# Refining a minibinder against the RhaS helix-turn-helix domain

The binder covered a largely helical surface on the AraC/XylS-type helix-turn-helix domain of RhaS, a transcriptional activator from Yersinia pestis bv. Antiqua. That surface combined a hydrophobic patch, several basic side chains and a glycine-containing loop. The 80-residue minibinder lay across it with its first and third helices.

Target sequence: YQLLDWLQNNYSEAVEWPELADRFALPLRTLHRQLKNKTGMTPQRYLTRLHLLQARHQLCYSDNSVTDIAYLCGFGDSNHFSTLFKREFSQSPRDLRSQ

Starting binder: SEEEKEEADELAEEILYFVSKVQKIISKYKPKDFPEYKKQIEIFKEMVKKAKGMSKEDKEMLEENLEELEENLEDFEKNQ

Computed backbone of the complex, before any changes:
């Protein structure tokens, strides 16, 4: 519960899973198990989803370019961002914006 | 046995640490060592398959994390 709440409120900071596990006094495999049980996905996929949701919001409510949004939301490569975004939402960032 | 369970727990931690490290690298940088990372993933997949003392739940979790990392690495290869 506290772990998931922390992630939802702090994911924009750099997240390192071993450090976060230590912060909550959990073995790393226990952190993975708890997050999977709560979210239905791996910790890394869940973190990526939080960043992608942030990016989707920016695509809808800002005029920033797709490339700038990718960078602002913590992705180091805009092509990789677009691949992940399309996989998560079944729609490319460009297509969403042209709606 | 307890020794086998302890070894399995240590392997799980090692694999998850590796996955965390590589996922962070590829989130920030274009990787140059794709073959090396992919080779290590396959080694870990085999170690998980053969691990004694590892629960079915832990095996599934590790396999899922390794497959996810592999998919992310392949995404970069396709986009080059």
């Amino acid at each position: 519960y506290q772990l998931l709440d922390w992630l939802q409120n702090n994911y924009s900071e750099a997240v390192e899973w071993p450090e976060l596990a230590d912060r909550f006094a959990l073995p790393l495999r226990t952190l993975h198990r708890q997050l999977k049980n709560k979210t239905g996905m791996t910790p890394q996929r869940y973190l990526t989803r939080l960043h992608l949701l942030q990016a989707r919001h920016q695509l809808c409510y800002s005029d920033n370019s797709v490339t700038d949004i990718a960078y602002l939301c913590g992705f180091g490569d805009s092509n990789h961002f677009s691949t992940l975004f399309k996989r998560e939402f079944s729609q490319s960032p460009r297509d969403l914006r042209s709606q | 046995s307890e020794e086998e369970k302890e070894e399995a727990d240590e392997l799980a931690e090692e694999i998850l640490y590796f996955v965390s490290k590589v996922q962070k690298i590829i989130s920030k940088y274009k990787p140059k060592d794709f073959p090396e990372y992919k080779k290590q993933i396959e080694i870990f997949k085999e170690m998980v398959k053969k691990a004694k003392g590892m629960s079915k739940e832990d095996k599934e979790m590790l396999e899922e994390n390794l497959e996810e990392l592999e998919e992310n690495l392949e995404d970069f290869e396709k986009n080059q």

Binder helix 1 ran from target Arg29, over Leu28, Trp17 and Pro18, to the loop at Gly76. Helix 3 stretched from target Arg33 and Lys36, past Thr42, to His80, Thr83 and Arg87.

All structures were computed, and every effect came from comparing predicted interfaces rather than from measurement. Each round made substitutions in the template, meaning the best design up to that point.

## Round 1: Lys28Glu

Binder Lys28, in helix 1, only grazed target Gly74 and Gly76. With Lys28Glu, predicted binding stayed about level.

The glutamate brushed the same two glycines, and such marginal contact probably left little for a charge reversal to affect. The template was unchanged.

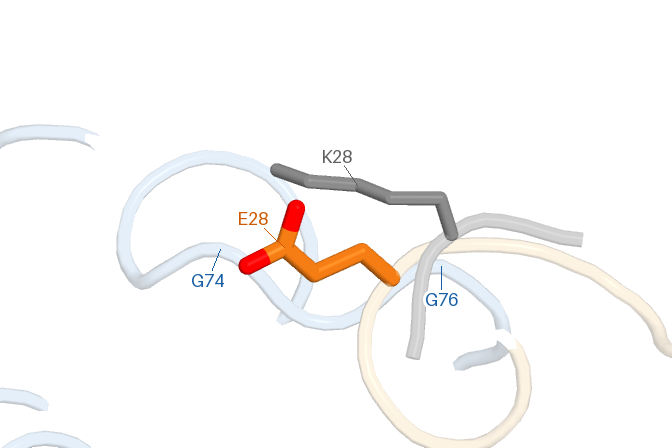
Lys28Glu beside target Gly74 and Gly76, with the old side chain in gray, the new one in orange and target residues in blue. Each close-up shows one of several predicted models, with close polar atoms joined by dashes; the text goes by what most predictions agree on, which may be fewer bonds.

## Round 2: Ser20Met/Asn65Ser

Binder Ser20, in helix 1, rested against target Trp17 and Pro18, while Asn65 in helix 3 skimmed target His32 and Thr42. The Ser20Met/Asn65Ser variant showed essentially unchanged binding in the model.

Methionine kept target Trp17 and reached Leu28 and Pro43 but left Pro18, and the new serine hydrogen-bonded to target His32. The pair may simply have exchanged contacts of similar worth, and neither substitution was kept.

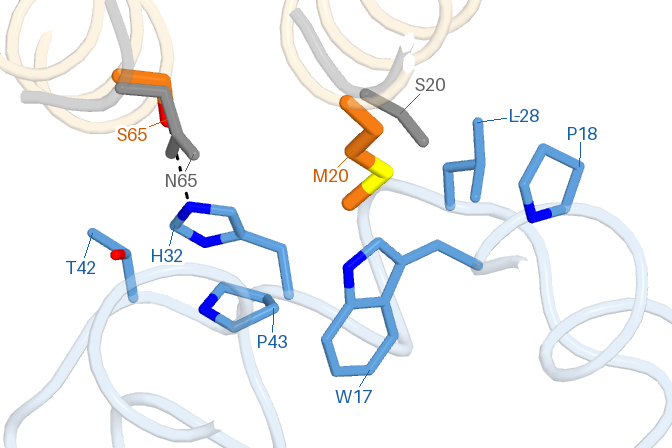
Ser20Met/Asn65Ser with target Trp17, Pro18, Leu28, His32, Thr42 and Pro43.

## Round 3: Tyr17Trp/Lys28Tyr

In binder helix 1, Tyr17 lay against target Pro18, and Lys28 sat at the edge of the target's glycine-containing loop. In the Tyr17Trp/Lys28Tyr variant, the predicted interaction was weakened.

Tryptophan still met Pro18, while the new tyrosine made only glancing contacts, including with target Val15 and His51. The extra bulk apparently found no snug fit, although the contacts did not explain the loss or show which substitution caused it. Both were dropped.

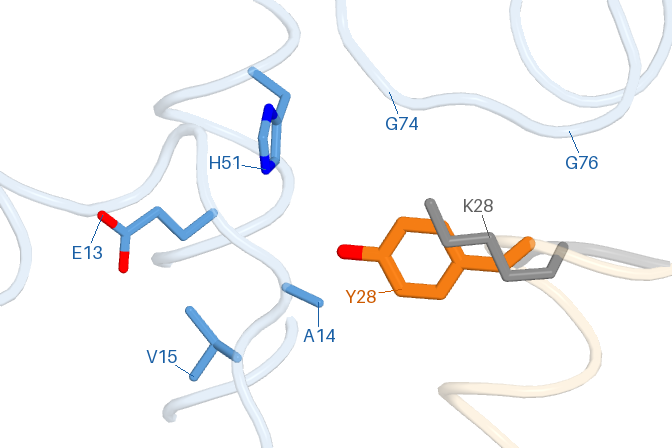
Lys28Tyr near target Glu13, Ala14, Val15, His51, Gly74 and Gly76.

## Round 4: Asp9Tyr

Binder Asp9, early in helix 1, formed a salt bridge with target Arg29. Swapping in tyrosine left the design about as good a predicted binder as before.

The ring lay against Arg29, but that arginine lost its salt bridges to both binder position 9 and binder Glu13. Aromatic packing, or a new bridge from binder Lys30 to target Asp77, may have compensated. The template kept Asp9.

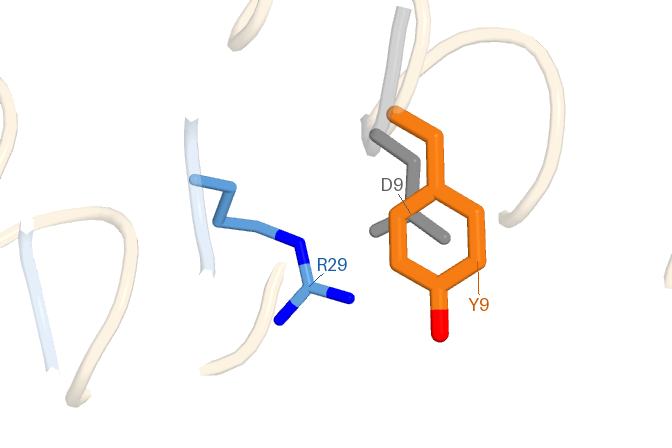
Asp9Tyr next to target Arg29.

## Round 5: Asp75Asn

Binder Asp75, in helix 3, touched target Thr83 and paired with the charge of target Arg87. Computed binding held roughly steady with Asp75Asn.

Asparagine gave up the salt bridge, stayed on Thr83 and hydrogen-bonded to target His80. This suggested that a negative charge here was replaceable, but the substitution was not adopted.

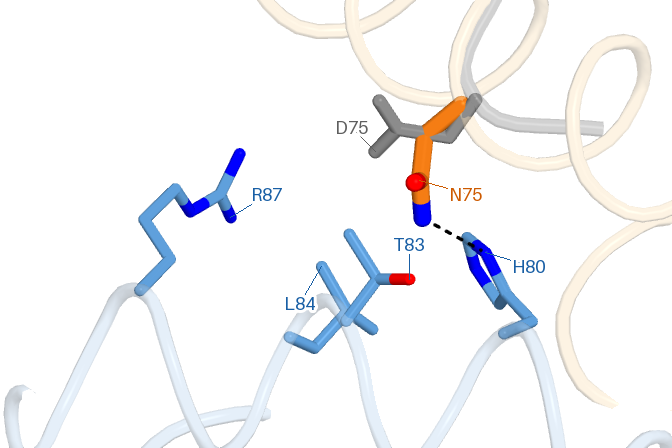
Asp75Asn among target His80, Thr83, Leu84 and Arg87.

## Round 6: Asp9Tyr/Lys28Glu

This round combined two earlier substitutions, replacing the binder aspartate that bridged to target Arg29 and the lysine near target Gly74 and Gly76. The double variant showed much the same predicted binding as the template.

Tyrosine again leaned on Arg29, and the glutamate remained peripheral. Salt bridges to target Glu16, Arg29 and Arg33 disappeared, hinting that these ion pairs contributed little net benefit, as is common near solvent. The template stood.

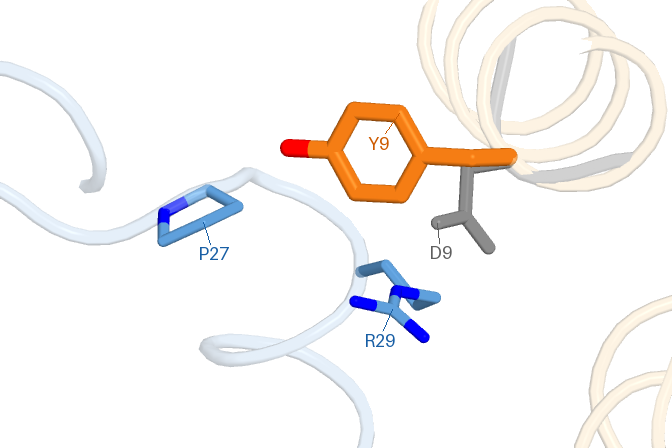
Asp9Tyr with target Pro27 and Arg29.

## Round 7: Glu13Met/Asn79Ser

Binder Glu13, in helix 1, hydrogen-bonded to the backbone of target Leu28 and Arg29 and formed a salt bridge with the latter. Binder Asn79, ending helix 3, hydrogen-bonded to target Thr83. In the Glu13Met/Asn79Ser variant, the modelled interaction was preserved.

Methionine retained only the packing against Leu28, while serine touched target Asn79 and bonded to the backbone of target His80. A loss at one site could have masked a gain at the other. Neither substitution entered the template in this round.

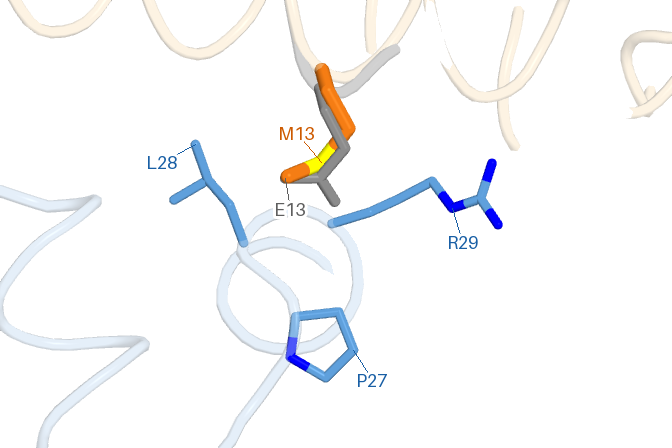
Glu13Met beside target Pro27, Leu28 and Arg29.

## Round 8: Ser20Phe/Asp75Val

Binder Ser20 faced target Trp17 and Pro18, and binder Asp75 engaged target Thr83 and Arg87. Introducing Ser20Phe/Asp75Val left expected affinity about where it had been.

Phenylalanine, like methionine before it, contacted target Trp17, Leu28 and Pro43. Valine settled against target His80 and Thr83, with no salt bridge. Both sites seemed to accept hydrophobic side chains, but the pair was not carried forward.

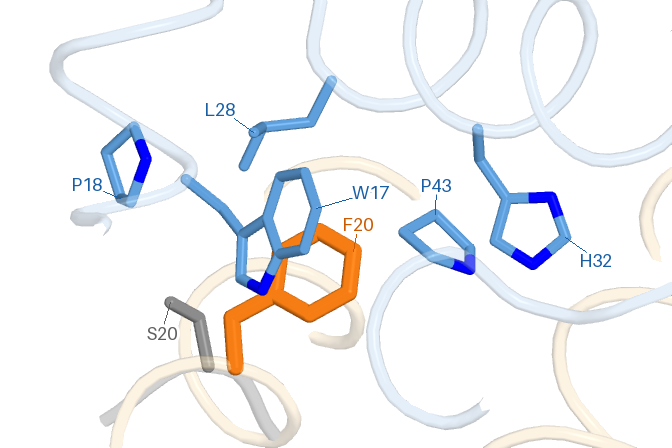
Ser20Phe among target Trp17, Pro18, Leu28, His32 and Pro43.

## Round 9: Glu71Gln/Asn72Asp

In binder helix 3, Glu71 formed a salt bridge with target Arg87, and Asn72 lightly touched target His80, Leu84 and Arg87. With Glu71Gln/Asn72Asp, predicted binding went down.

Asp72 took over the bridge, while Gln71 scarcely reached the arginine. The backbone hydrogen bond from binder Ser27 to target Gly76 vanished, as did packing of binder Ser20 on target Trp17 and binder Phe76 on target Asp77. Moving the charge may therefore have shifted how the binder sat. The pair was discarded.

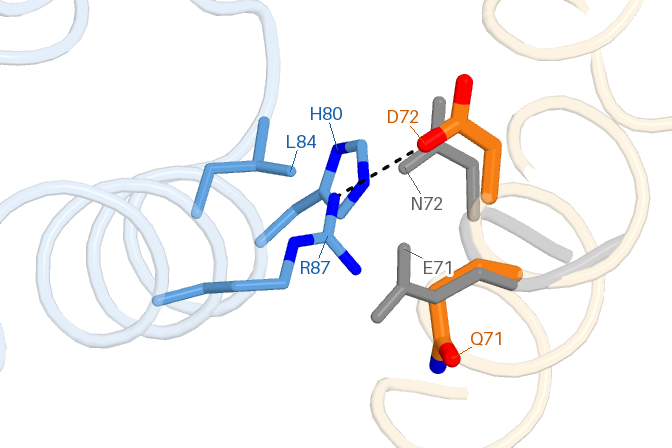
Glu71Gln/Asn72Asp with target His80, Leu84 and Arg87.

## Round 10: Tyr17Phe/Phe76Tyr

Binder Tyr17 covered target Pro18, and Phe76 in helix 3 lay against target Asp77 and His80. The Tyr17Phe/Phe76Tyr variant showed no clear change in computed binding.

Both rings kept their partners, and Tyr76 added a hydrogen bond to His80. Ring packing probably mattered more than either hydroxyl. The starting design remained the template.

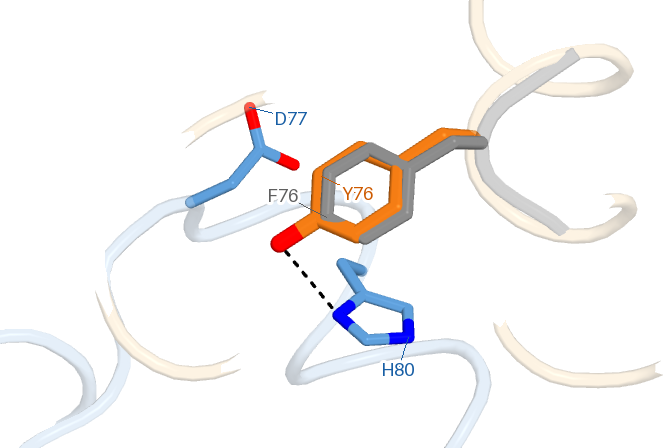
Phe76Tyr beside target Asp77 and His80.

## Round 11: Gln23Asn/Tyr29Gly

Binder Gln23, in helix 1, rested on target Gln44, whereas Tyr29 in the following loop had no consistent contact with the target. In the Gln23Asn/Tyr29Gly variant, the predicted interaction was strengthened.

The shorter amide still met Gln44, and Gly29 came just within reach of target Gly76 and Asp77. Glycine may have let the binder loop settle closer, but the contacts changed little and neither substitution could be credited alone. This variant became the template.

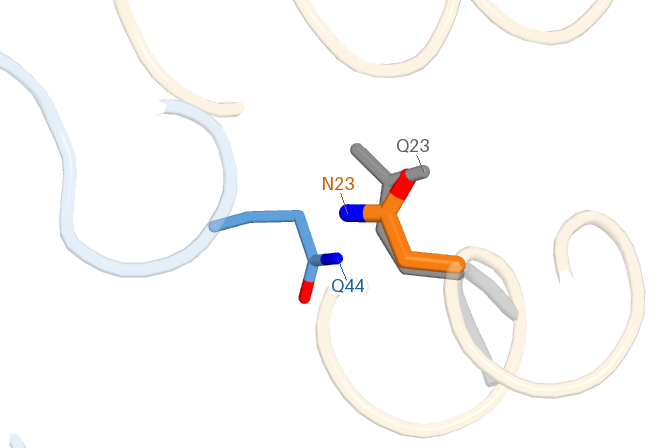
Gln23Asn next to target Gln44.

## Round 12: Asn23Leu

The binder's new Asn23 sat against target Gln44. Swapping in leucine made the design a weaker predicted binder.

Leucine also reached Gln44, while a distant contact between binder Asn79 and target Asn79 was lost. The polar glutamine plausibly suited an amide neighbor better than a branched hydrocarbon. Asn23 stayed.

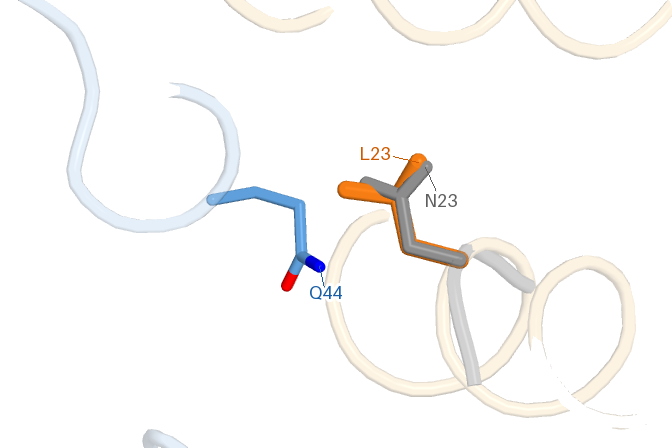
Asn23Leu next to target Gln44.

## Round 13: Ser27Gly/Asn79Ser

Binder Ser27, late in helix 1, shared a backbone hydrogen bond with target Gly76. Binder Asn79 touched target Asn79 and His80 and hydrogen-bonded to Thr83. With Ser27Gly/Asn79Ser, predicted binding rose slightly.

Glycine preserved the backbone bond, which needed no side chain, and serine kept both packing partners while losing the bond to Thr83. Smaller residues may have eased the fit, though their separate effects were unresolved. Both joined the template.

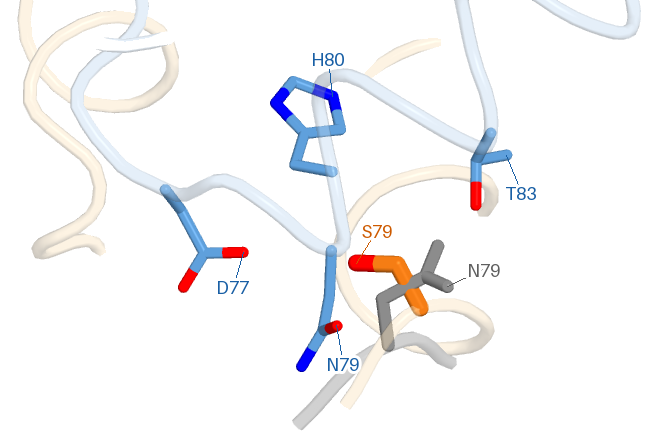
Binder Asn79Ser with target Asp77, Asn79, His80 and Thr83.

## Round 14: Asp75Leu

In this template, binder Asp75 formed a salt bridge with target Arg87. The Asp75Leu variant showed slightly better modelled binding.

Leucine packed against Arg87, whose side chain offered nonpolar surface as well as charge. Asparagine and valine had contacted target His80 and Thr83 instead, so leucine's reach and hydrophobicity may have helped, although those rounds used an earlier template. Leu75 was carried forward.

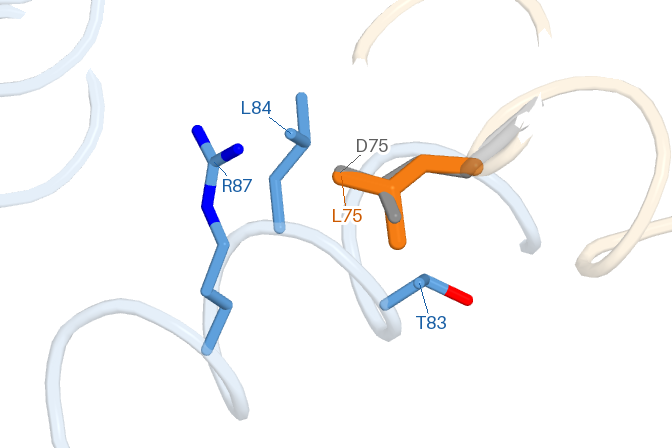
Asp75Leu beside target Thr83, Leu84 and Arg87.

## Round 15: Leu75Asp/Lys78Ala

Binder Leu75 lay on target Arg87, while nearby Lys78 in helix 3 had no lasting target contact. In the Leu75Asp/Lys78Ala variant, the computed interaction was largely preserved.

Aspartate restored the salt bridge, and alanine remained out of steady contact. Either Lys78Ala offset the reversion or leucine's advantage was too small to show again. The template was retained.

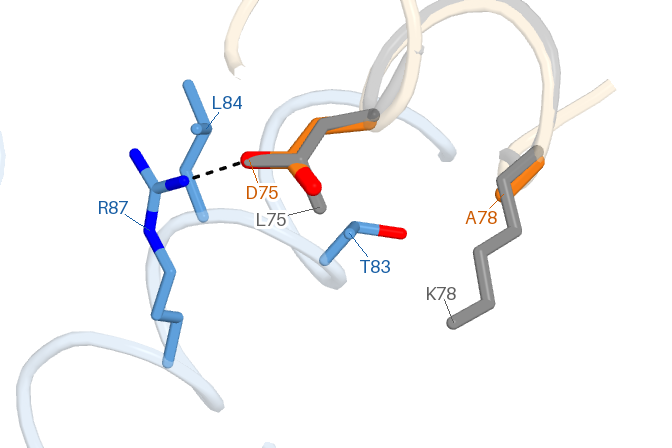
Leu75Asp/Lys78Ala with target Thr83, Leu84 and Arg87.

## The final design and what the predictions favor

The best design was the template from round 14, carrying Gln23Asn/Ser27Gly/Tyr29Gly/Asp75Leu/Asn79Ser. Its predicted binding was far better than that of the starting design, and its interface was modelled with confidence.

Final binder: SEEEKEEADELAEEILYFVSKVNKIIGKGKPKDFPEYKKQIEIFKEMVKKAKGMSKEDKEMLEENLEELEENLELFEKSQ

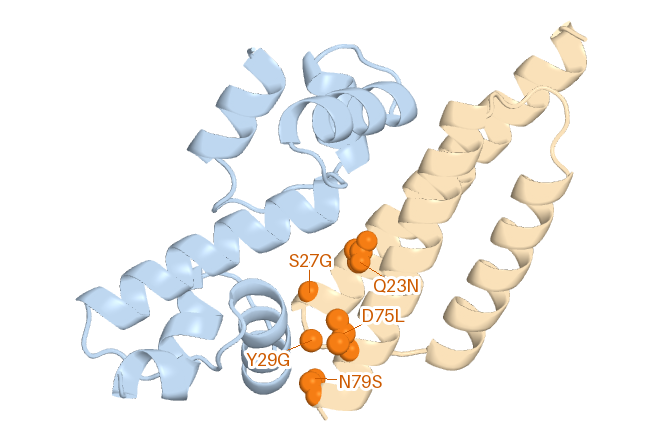
The final complex, with the target in pale blue, the binder in pale orange and side chains that differ from the start as orange spheres.

Along binder helix 1, the predictions favor Leu16 and an aromatic residue at 17 over the target's Leu28 and Pro18 patch, with serine sufficient at 20. Binder Asp9 and Glu13 complement target Arg29, although variants replacing either held level. Asparagine is preferred to leucine at 23, opposite target Gln44. Near target Gly76, the favored arrangement has a backbone hydrogen bond from binder position 27 and glycines at 27 and 29, each tested only alongside another substitution.

Along helix 3, the modelled interface rests on binder Met61 against target Arg29 and His32, and on binder Asp58, Glu64 and Glu68 facing target Arg33, Lys36 and Thr42; none of these was varied. The predictions also support an aromatic ring at 76 and a small polar residue at 79 beside target His80, with a slight preference for leucine at 75 against target Arg87. They argue against leucine at 23, the bulky Tyr17Trp/Lys28Tyr pair, and moving the binder's negative charge from 71 to 72.